User: The target is a bacterial mRNA interferase: MVDYQWGVFWANLDPARGSEQAGVRPVLVVSVEEVNKVLPVLTVLSLTSLKEGRKIYPVEVFLPASETGLPRDSIAMAYQIRSIAKSRLGEKCGAIVSASLREQIRSAVKLYLDL

The starting antibody Fv, numbered sequentially along each chain, is: VH: EVQLVESGGGLVQPGGSLRLSCAASGFTFSSYEMNWVRQAPGKGLEWVGEIGSKNARYTTHYAESVKGRFTISRDDSKNSLYLQMNSLKTEDTAVYYCARLFSGFDRSRGYIDYDAPWGQGTTVTVSS VL: DIVMTQTPLSLSVTPGQPASISCKSSQSLKQDNFGSLLNWVLQKPGQSPQRLIYEVSNRDSGVPDRFSGSGSGTDFTLKISRVEAEDVGVYYCMQDLVPTTFGQGTKLEIK

The two are predicted to dock like this:
Amino acid sequence: MVDYQWGVFWANLDPARGSEQAGVRPVLVVSVEEVNKVLPVLTVLSLTSLKEGRKIYPVEVFLPASETGLPRDSIAMAYQIRSIAKSRLGEKCGAIVSASLREQIRSAVKLYLDL
Amino acid sequence: EVQLVESGGGLVQPGGSLRLSCAASGFTFSSYEMNWVRQAPGKGLEWVGEIGSKNARYTTHYAESVKGRFTISRDDSKNSLYLQMNSLKTEDTAVYYCARLFSGFDRSRGYIDYDAPWGQGTTVTVSS
Amino acid sequence: DIVMTQTPLSLSVTPGQPASISCKSSQSLKQDNFGSLLNWVLQKPGQSPQRLIYEVSNRDSGVPDRFSGSGSGTDFTLKISRVEAEDVGVYYCMQDLVPTTFGQGTKLEIK
């Protein structure tokens, strides 16, 4: 029905630990779809809203609402990478369709993980 | 080694134009926000503006004192930052620095620590 | 714009003695997932500026441990435990939110 990879979904991230994002937040699925189809887990990046004065670090990517269908301009945070159960995903609220934007996300993850 | 080298400064009359360049090396230029900062003779540092990285969609912001007159651009394929200055005023006389102003990352939180280099500066003099 | 106010604007110190510089911001410098975005920058005579301290208290590589930063919210302090001759110059606090702003600078001289 709907592919997971490059989709943005509402997800319940409770409980969280330390500086991890918590609560019901939008998450971007980055794990490859071939694996997503067979495993009960997904690898995601948490998103946060872009606020006035918020700088975007090299390990982050600006996600325009106009290009993604998200309700507001957002930031994908490579350092908030985590695996979650598929059962934690709620409704889809956006997608990354641009090849350029996908490559920016890959580059941020590569930088963060020293790949 | 991380380096930033400014060029293009000189003497120009009020109302004139000048284009500054900054050549970057030793880091992945396209991943970083870049800034222009100026220092008038005998004065403190004044931020001029910034241009975001590719990941920030190259968004620009300017100090109110230069908005509408100055344009920041970059060419990631040439590792170069530019400042186009139009309608120059005598109060624009300064040494102009290009810089990465981004704070380093907090290592206790697992972020990558990056240099925050400044160039040597290029002098712009606006006078009759 | 966030106004950064430094005190004192000038400081004359006997070598070996401590120095302290205060910086106050007109609003909070905290950002999501990071501490306060307050940096300290030194411009030595005839040189380009160089960062000393990032995110309040983290020393940049090569900065001696006699430099320390502290503070939170809107009040921040740079301390030099024992001033040396090489420490002369102008110290600026700066904030990394948009638009970026600097304090007025504090000139440190040796007595």

Expert: All structures and binding outcomes here are computed predictions, not measurements.

User: The first trial is VH Asn55→Leu/VH Phe102→Tyr/VL Asn33→Trp. Asn55 hydrogen-bonds to the target's backbone, Phe102 rests on target Lys55, Tyr57 and Pro58, and Asn33 on target Tyr79. Would this variant outcompete the start?

Expert: No, it would plausibly lose, so the start remains the working design. No reliable pose emerges. Leucine cannot make side-chain hydrogen bonds, which may matter, but any of the three mutations could be responsible.

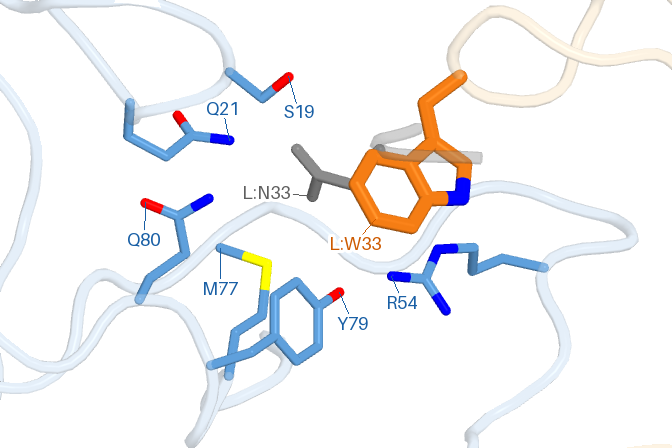
VL Asn33→Trp is overlaid on the earlier pose near target Tyr79, with the old side chain gray, the new one orange and target residues blue. Throughout, dashed lines are the polar contacts of just the one model drawn; the text counts only contacts that most of the models share.

User: Next is VH Asn35→Glu/VH Phe105→Tyr/VL Thr100→Trp. Asn35 has no stable contact, Phe105 lies against target Tyr57 and Pro58, and Thr100 hydrogen-bonds to target Lys55. Would this hurt the binder's grip?

Expert: Yes, it is predicted to weaken binding. The pose is uncertain, though tryptophan may crowd target Lys55.

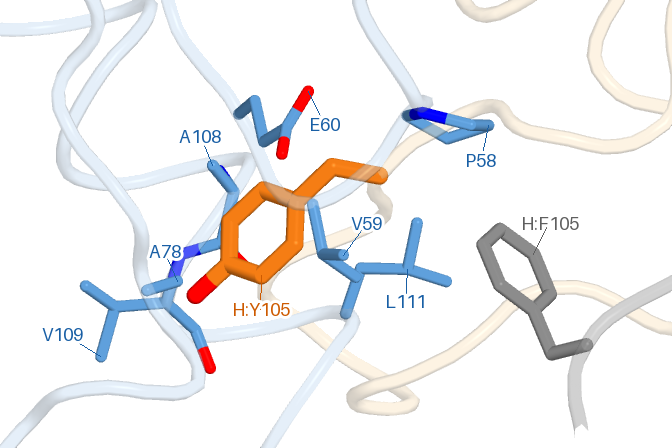
VH Phe105→Tyr is overlaid on the earlier pose near target Pro58 and Leu111.

User: In VH Ala56→Asn/VH Tyr111→Arg/VL Asp96→Leu, Ala56 contacts target Ile56, Tyr111 has no steady partner, and Asp96 meets target Lys55 with a backbone hydrogen bond. Is binding better, worse or the same?

Expert: Far better in the prediction, making this the working design. The new residues only graze the target: Asn56 at Ile56 and Phe62, Arg111 at Leu111, and Leu96 at Lys55. However, VH Asn55 trades two backbone hydrogen bonds for one to target Gln104, and VH Ile112 settles against target Pro58. The benefit may come from loop readjustment, with no single mutation isolated.

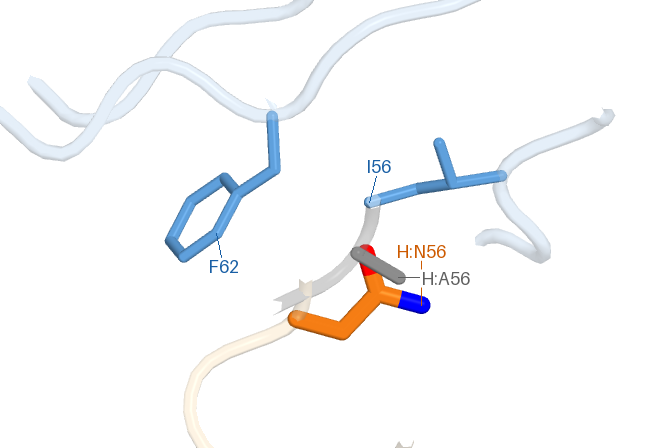
VH Ala56→Asn is shown with target Ile56 and Phe62.

User: VL Asn33→Gly removes a CDR-L1 side chain resting on target Tyr79. Would it outcompete the working design?

Expert: Plausibly not; they look evenly matched in the model, so asparagine stays. Glycine only brushes Tyr79, suggesting that this contact contributes little.

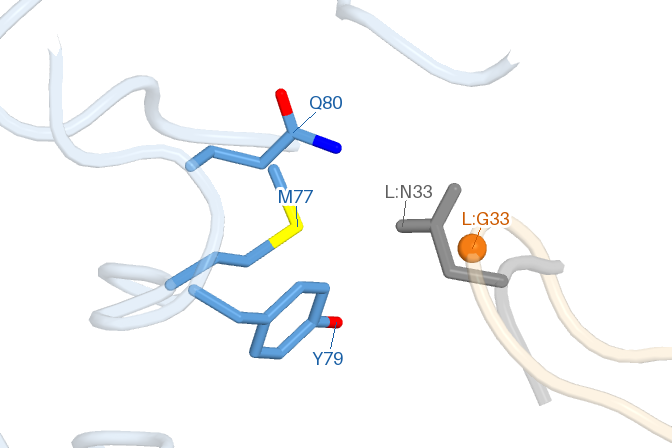
VL Asn33→Gly is shown with target Met77, Tyr79 and Gln80.

User: VH Phe102→Tyr/VL Asn33→Gly/VL Phe34→Tyr also alters two rings: Phe102 on target Lys55 and Tyr57, and Phe34 on target Tyr57, Glu60 and Tyr79. Would the grip suffer?

Expert: Yes, predicted binding weakens greatly, with no dependable pose. Since the glycine alone is neutral, one or both added hydroxyls may fit poorly.

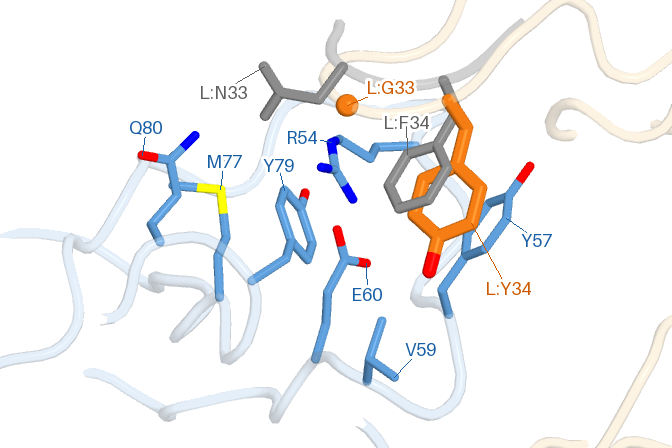
VL Phe34→Tyr/VL Asn33→Gly appears with target Tyr57, Glu60 and Tyr79.

User: Consider VH Arg57→Asp/VH Gly104→Arg/VH Arg107→Tyr. Arg57 lies along target Phe62 and Pro64 and forms a salt bridge with Glu67, while the other two skim target Pro58 and Ser107, respectively. Better, worse or the same?

Expert: Far worse, by prediction. No clear pose emerges, but aspartate would plausibly repel target Glu67, and replacing glycine could strain CDR-H3.

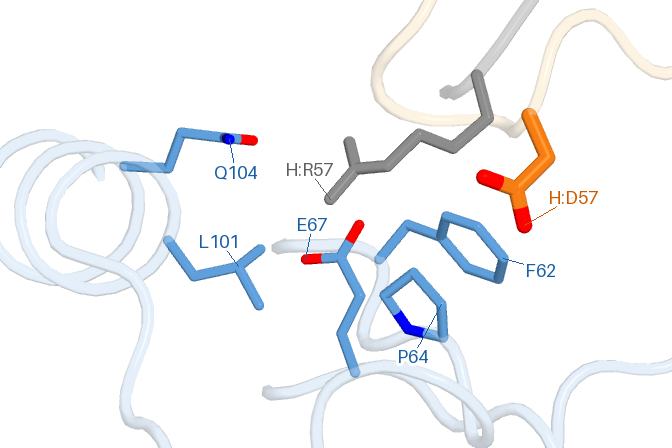
VH Arg57→Asp appears with target Phe62, Pro64 and Glu67.

User: VH Phe102→Asn/VH Ile112→Val/VL Asn33→Tyr changes the ring on target Lys55 and Tyr57, the isoleucine on target Pro58 and Leu111, and the asparagine on target Tyr79. Would it beat the working design?

Expert: No, it is expected to lose heavily. Its placement is unresolved, though shrinking two CDR-H3 residues probably sacrifices hydrophobic contact.

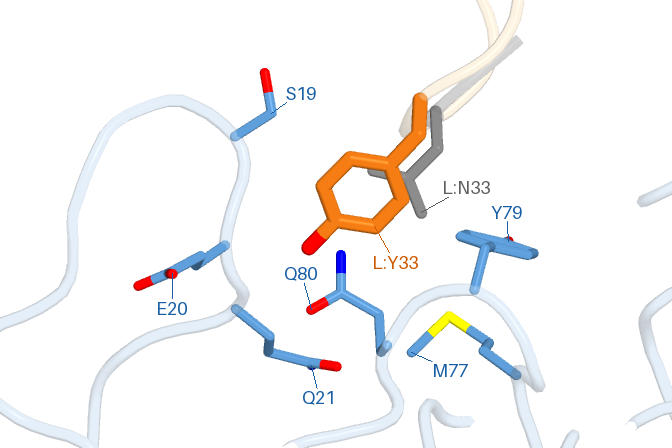
VL Asn33→Tyr is drawn with target Gln21, Met77 and Tyr79.

User: In VH Gly104→Met/VH Phe105→Val/VL Phe34→Ile, Gly104 grazes target Pro58, Phe105 now meets target Leu111, and Phe34 covers target Tyr57, Glu60 and Tyr79. Would this loosen the grip?

Expert: Yes, sharply, according to the prediction. There is no trustworthy pose, but smaller branched side chains may be poor substitutes for broad rings.

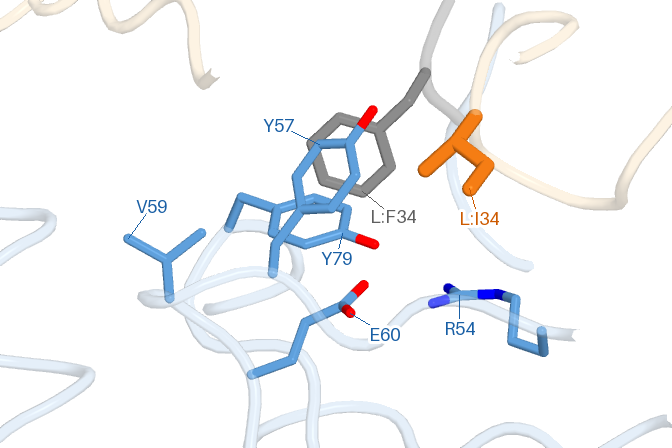
VL Phe34→Ile is drawn with target Tyr57, Glu60 and Tyr79.

User: VH Ser103→Pro changes a CDR-H3 residue in faint contact with target Pro58. Is it better, worse or the same?

Expert: Predicted binding is better, and the mutation joins the working design. Proline nestles against target Pro58, while neighbouring VH Phe102 gains contact with target Ile56. The proline ring likely adds nonpolar surface and steadies the loop.

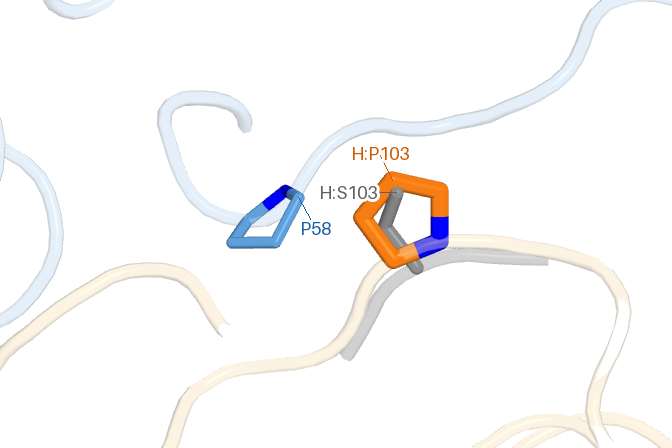
VH Ser103→Pro is shown beside target Pro58.

User: VL Leu37→Pro replaces a CDR-L1 residue leaning on target Lys55. Would it outcompete the working design?

Expert: Plausibly not; they are modelled as about equal, so leucine stays. Proline just reaches target Tyr57, and neither it nor VL Gln31 packs against Lys55. That packing may be dispensable.

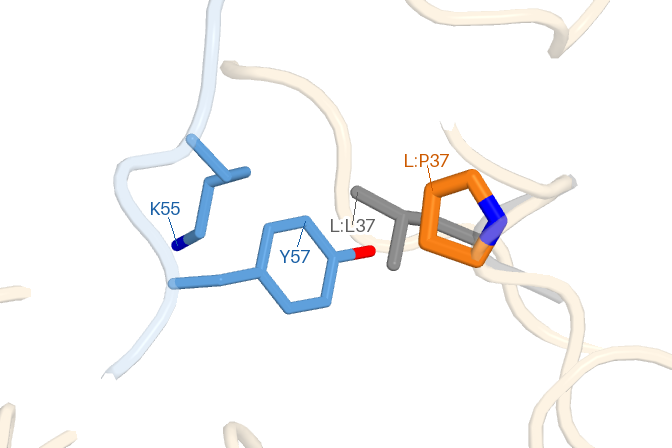
VL Leu37→Pro is shown with target Lys55 and Tyr57.

User: Next comes VH Asn56→Ile/VH Arg57→Met/VH Ile112→Leu. Asn56 brushes target Ile56 and Phe62, Arg57 meets target Phe62 and Glu67, and Ile112 contacts target Pro58 and Leu111. Would it hurt binding?

Expert: Yes, binding is expected to weaken. The new isoleucine packs against target Ile56, leucine keeps both contacts, and methionine retains Phe62. The salt bridge to target Glu67 disappears, which is the likeliest cause.

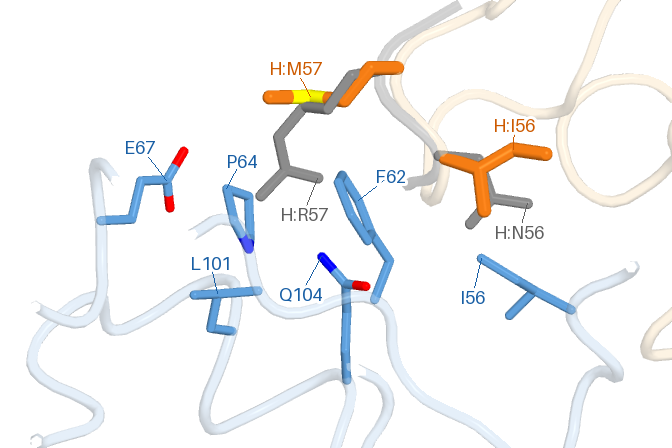
VH Arg57→Met/VH Asn56→Ile appears with target Ile56, Phe62 and Glu67.

User: VL Asn33→Gly returns, with Asn33 now only skimming target Met77 and Tyr79. Better, worse or the same?

Expert: About the same by computation, so it is not kept. Glycine grazes Tyr79, and VL Asp32 gains hydrogen bonds to target Thr48 and Arg54 without evident benefit. The asparagine again seems expendable.

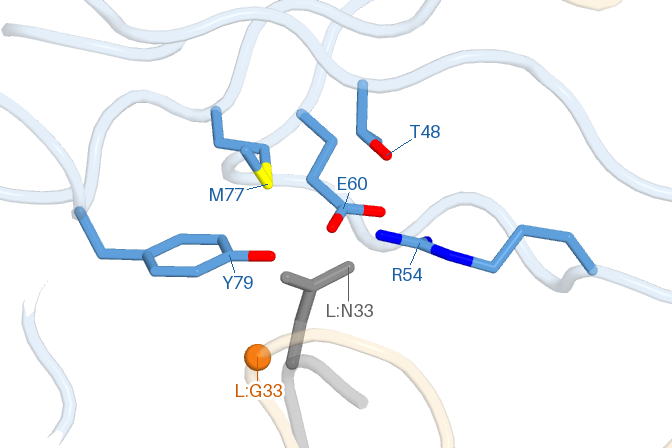
VL Asn33→Gly appears with target Thr48, Arg54 and Tyr79.

User: In VH Arg111→Leu/VL Leu37→Tyr/VL Val98→Tyr, Arg111 brushes target Leu111, Leu37 contacts target Lys55, and Val98 sits against target Gly53 with a backbone hydrogen bond. Would this beat the working design?

Expert: No, it is predicted to lose by a wide margin, without a settled pose. Two bulky tyrosines may crowd the target loop carrying Gly53 and Lys55.

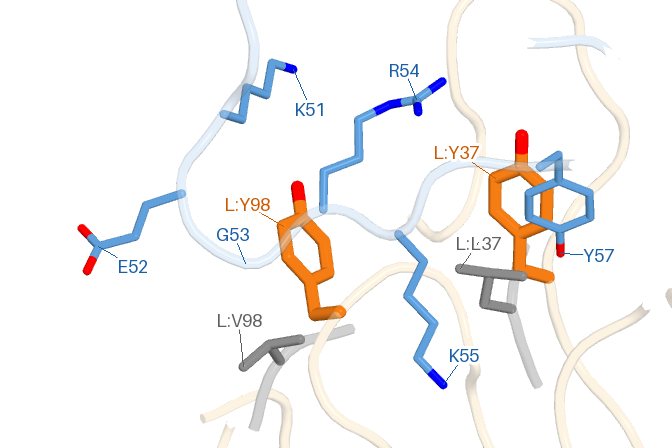
VL Val98→Tyr/VL Leu37→Tyr is drawn with target Gly53, Lys55 and Tyr57.

User: Take VL Asn33→Asp/VL Glu55→Ile/VL Leu96→Trp. Asn33 skims target Met77 and Tyr79, Glu55 packs against and hydrogen-bonds to target Tyr57, and Leu96 grazes target Lys55. Would the grip suffer?

Expert: Yes, modelled binding is far weaker. Aspartate packs against target Tyr79 and hydrogen-bonds to Gln80, but isoleucine loses the bond to Tyr57. Tryptophan hardly reaches Lys55, and VL Leu37 loses its packing there. The missing Tyr57 bond may contribute, though it is not tested alone.

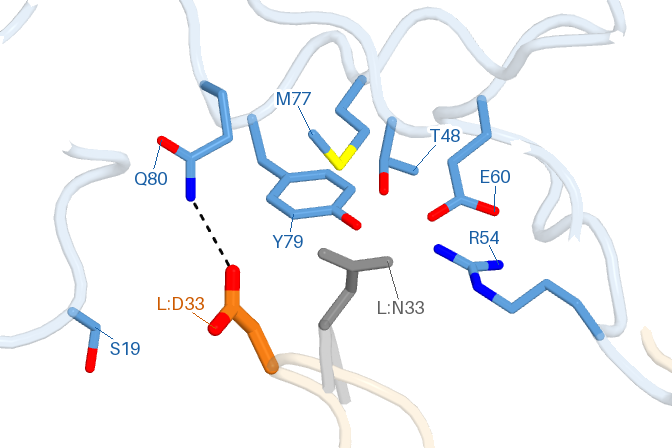
VL Asn33→Asp is drawn with target Tyr79 and Gln80.

User: In VH Gly52→Arg/VL Asp32→Lys/VL Phe34→Trp, Gly52 lacks a steady contact, Asp32 brushes target Lys51 and Arg54, and Phe34 covers target Tyr57, Glu60 and Tyr79. Better, worse or the same?

Expert: Better in the prediction, so all three are kept. Tryptophan retains those contacts, adds target Val59, and hydrogen-bonds to Glu60 and Tyr79. Arginine bonds to the backbone of target Gly53 and Arg54, and VH His61 gains a bond to target Glu52. Together these probably outweigh the lost bond between VL Val98 and target Gly53, and two like-charge pairings: VH Arg52 near target Lys55, and VL Lys32 near target Arg25.

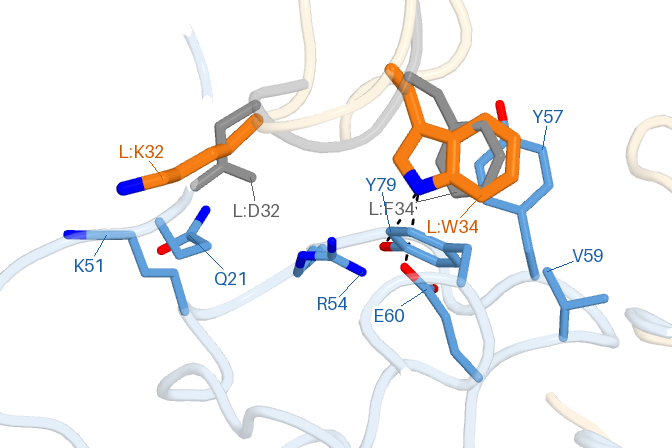
VL Phe34→Trp/VL Asp32→Lys is shown with target Tyr57, Val59, Glu60 and Tyr79.

User: Which design is best overall?

Expert: Predicted to bind far better than the start, it carries VH Gly52→Arg/Ala56→Asn/Ser103→Pro/Tyr111→Arg and VL Asp32→Lys/Phe34→Trp/Asp96→Leu: VH: EVQLVESGGGLVQPGGSLRLSCAASGFTFSSYEMNWVRQAPGKGLEWVGEIRSKNNRYTTHYAESVKGRFTISRDDSKNSLYLQMNSLKTEDTAVYYCARLFPGFDRSRGRIDYDAPWGQGTTVTVSS VL: DIVMTQTPLSLSVTPGQPASISCKSSQSLKQKNWGSLLNWVLQKPGQSPQRLIYEVSNRDSGVPDRFSGSGSGTDFTLKISRVEAEDVGVYYCMQLLVPTTFGQGTKLEIK

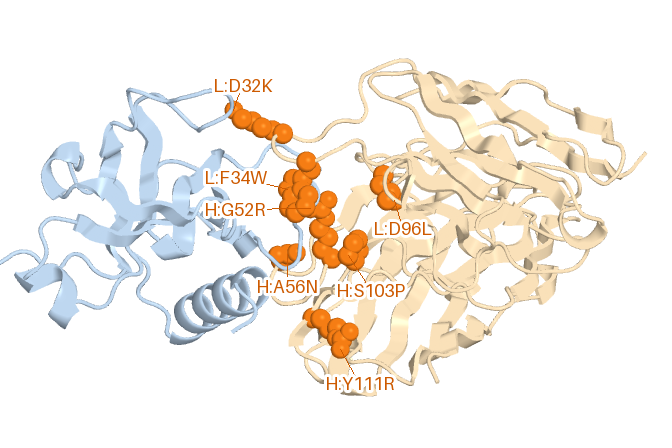
The final complex shows the target in pale blue, the binder in pale orange and side chains differing from the start as orange spheres.

User: What does this target want from a binder?

Expert: The predictions favor surrounding the target loop from Gly53 to Val59. Target Lys55 takes acidic partners, VH Glu33 and Glu50. Target Tyr57, Pro58 and nearby Leu111 suit hydrophobic side chains at VH Phe102, Phe105 and Ile112, helped by VH Pro103. A broad, hydrogen-bonding aromatic, VL Trp34, spans target Tyr57 and Tyr79. Polar anchors complete the site: VH Arg57 to target Glu67, VH Asn55 to target Gln104, VH Arg52 to the loop backbone, and VL Glu55 to target Tyr57. VL position 33 tolerates glycine.

The predictions disfavor removing the VH Arg57 charge or the VL Glu55 bond, shrinking or hydroxylating the interface phenylalanines, and putting large aromatics at VL positions 96, 98 or 100. These cautions come from combined mutations, so each remains an inference.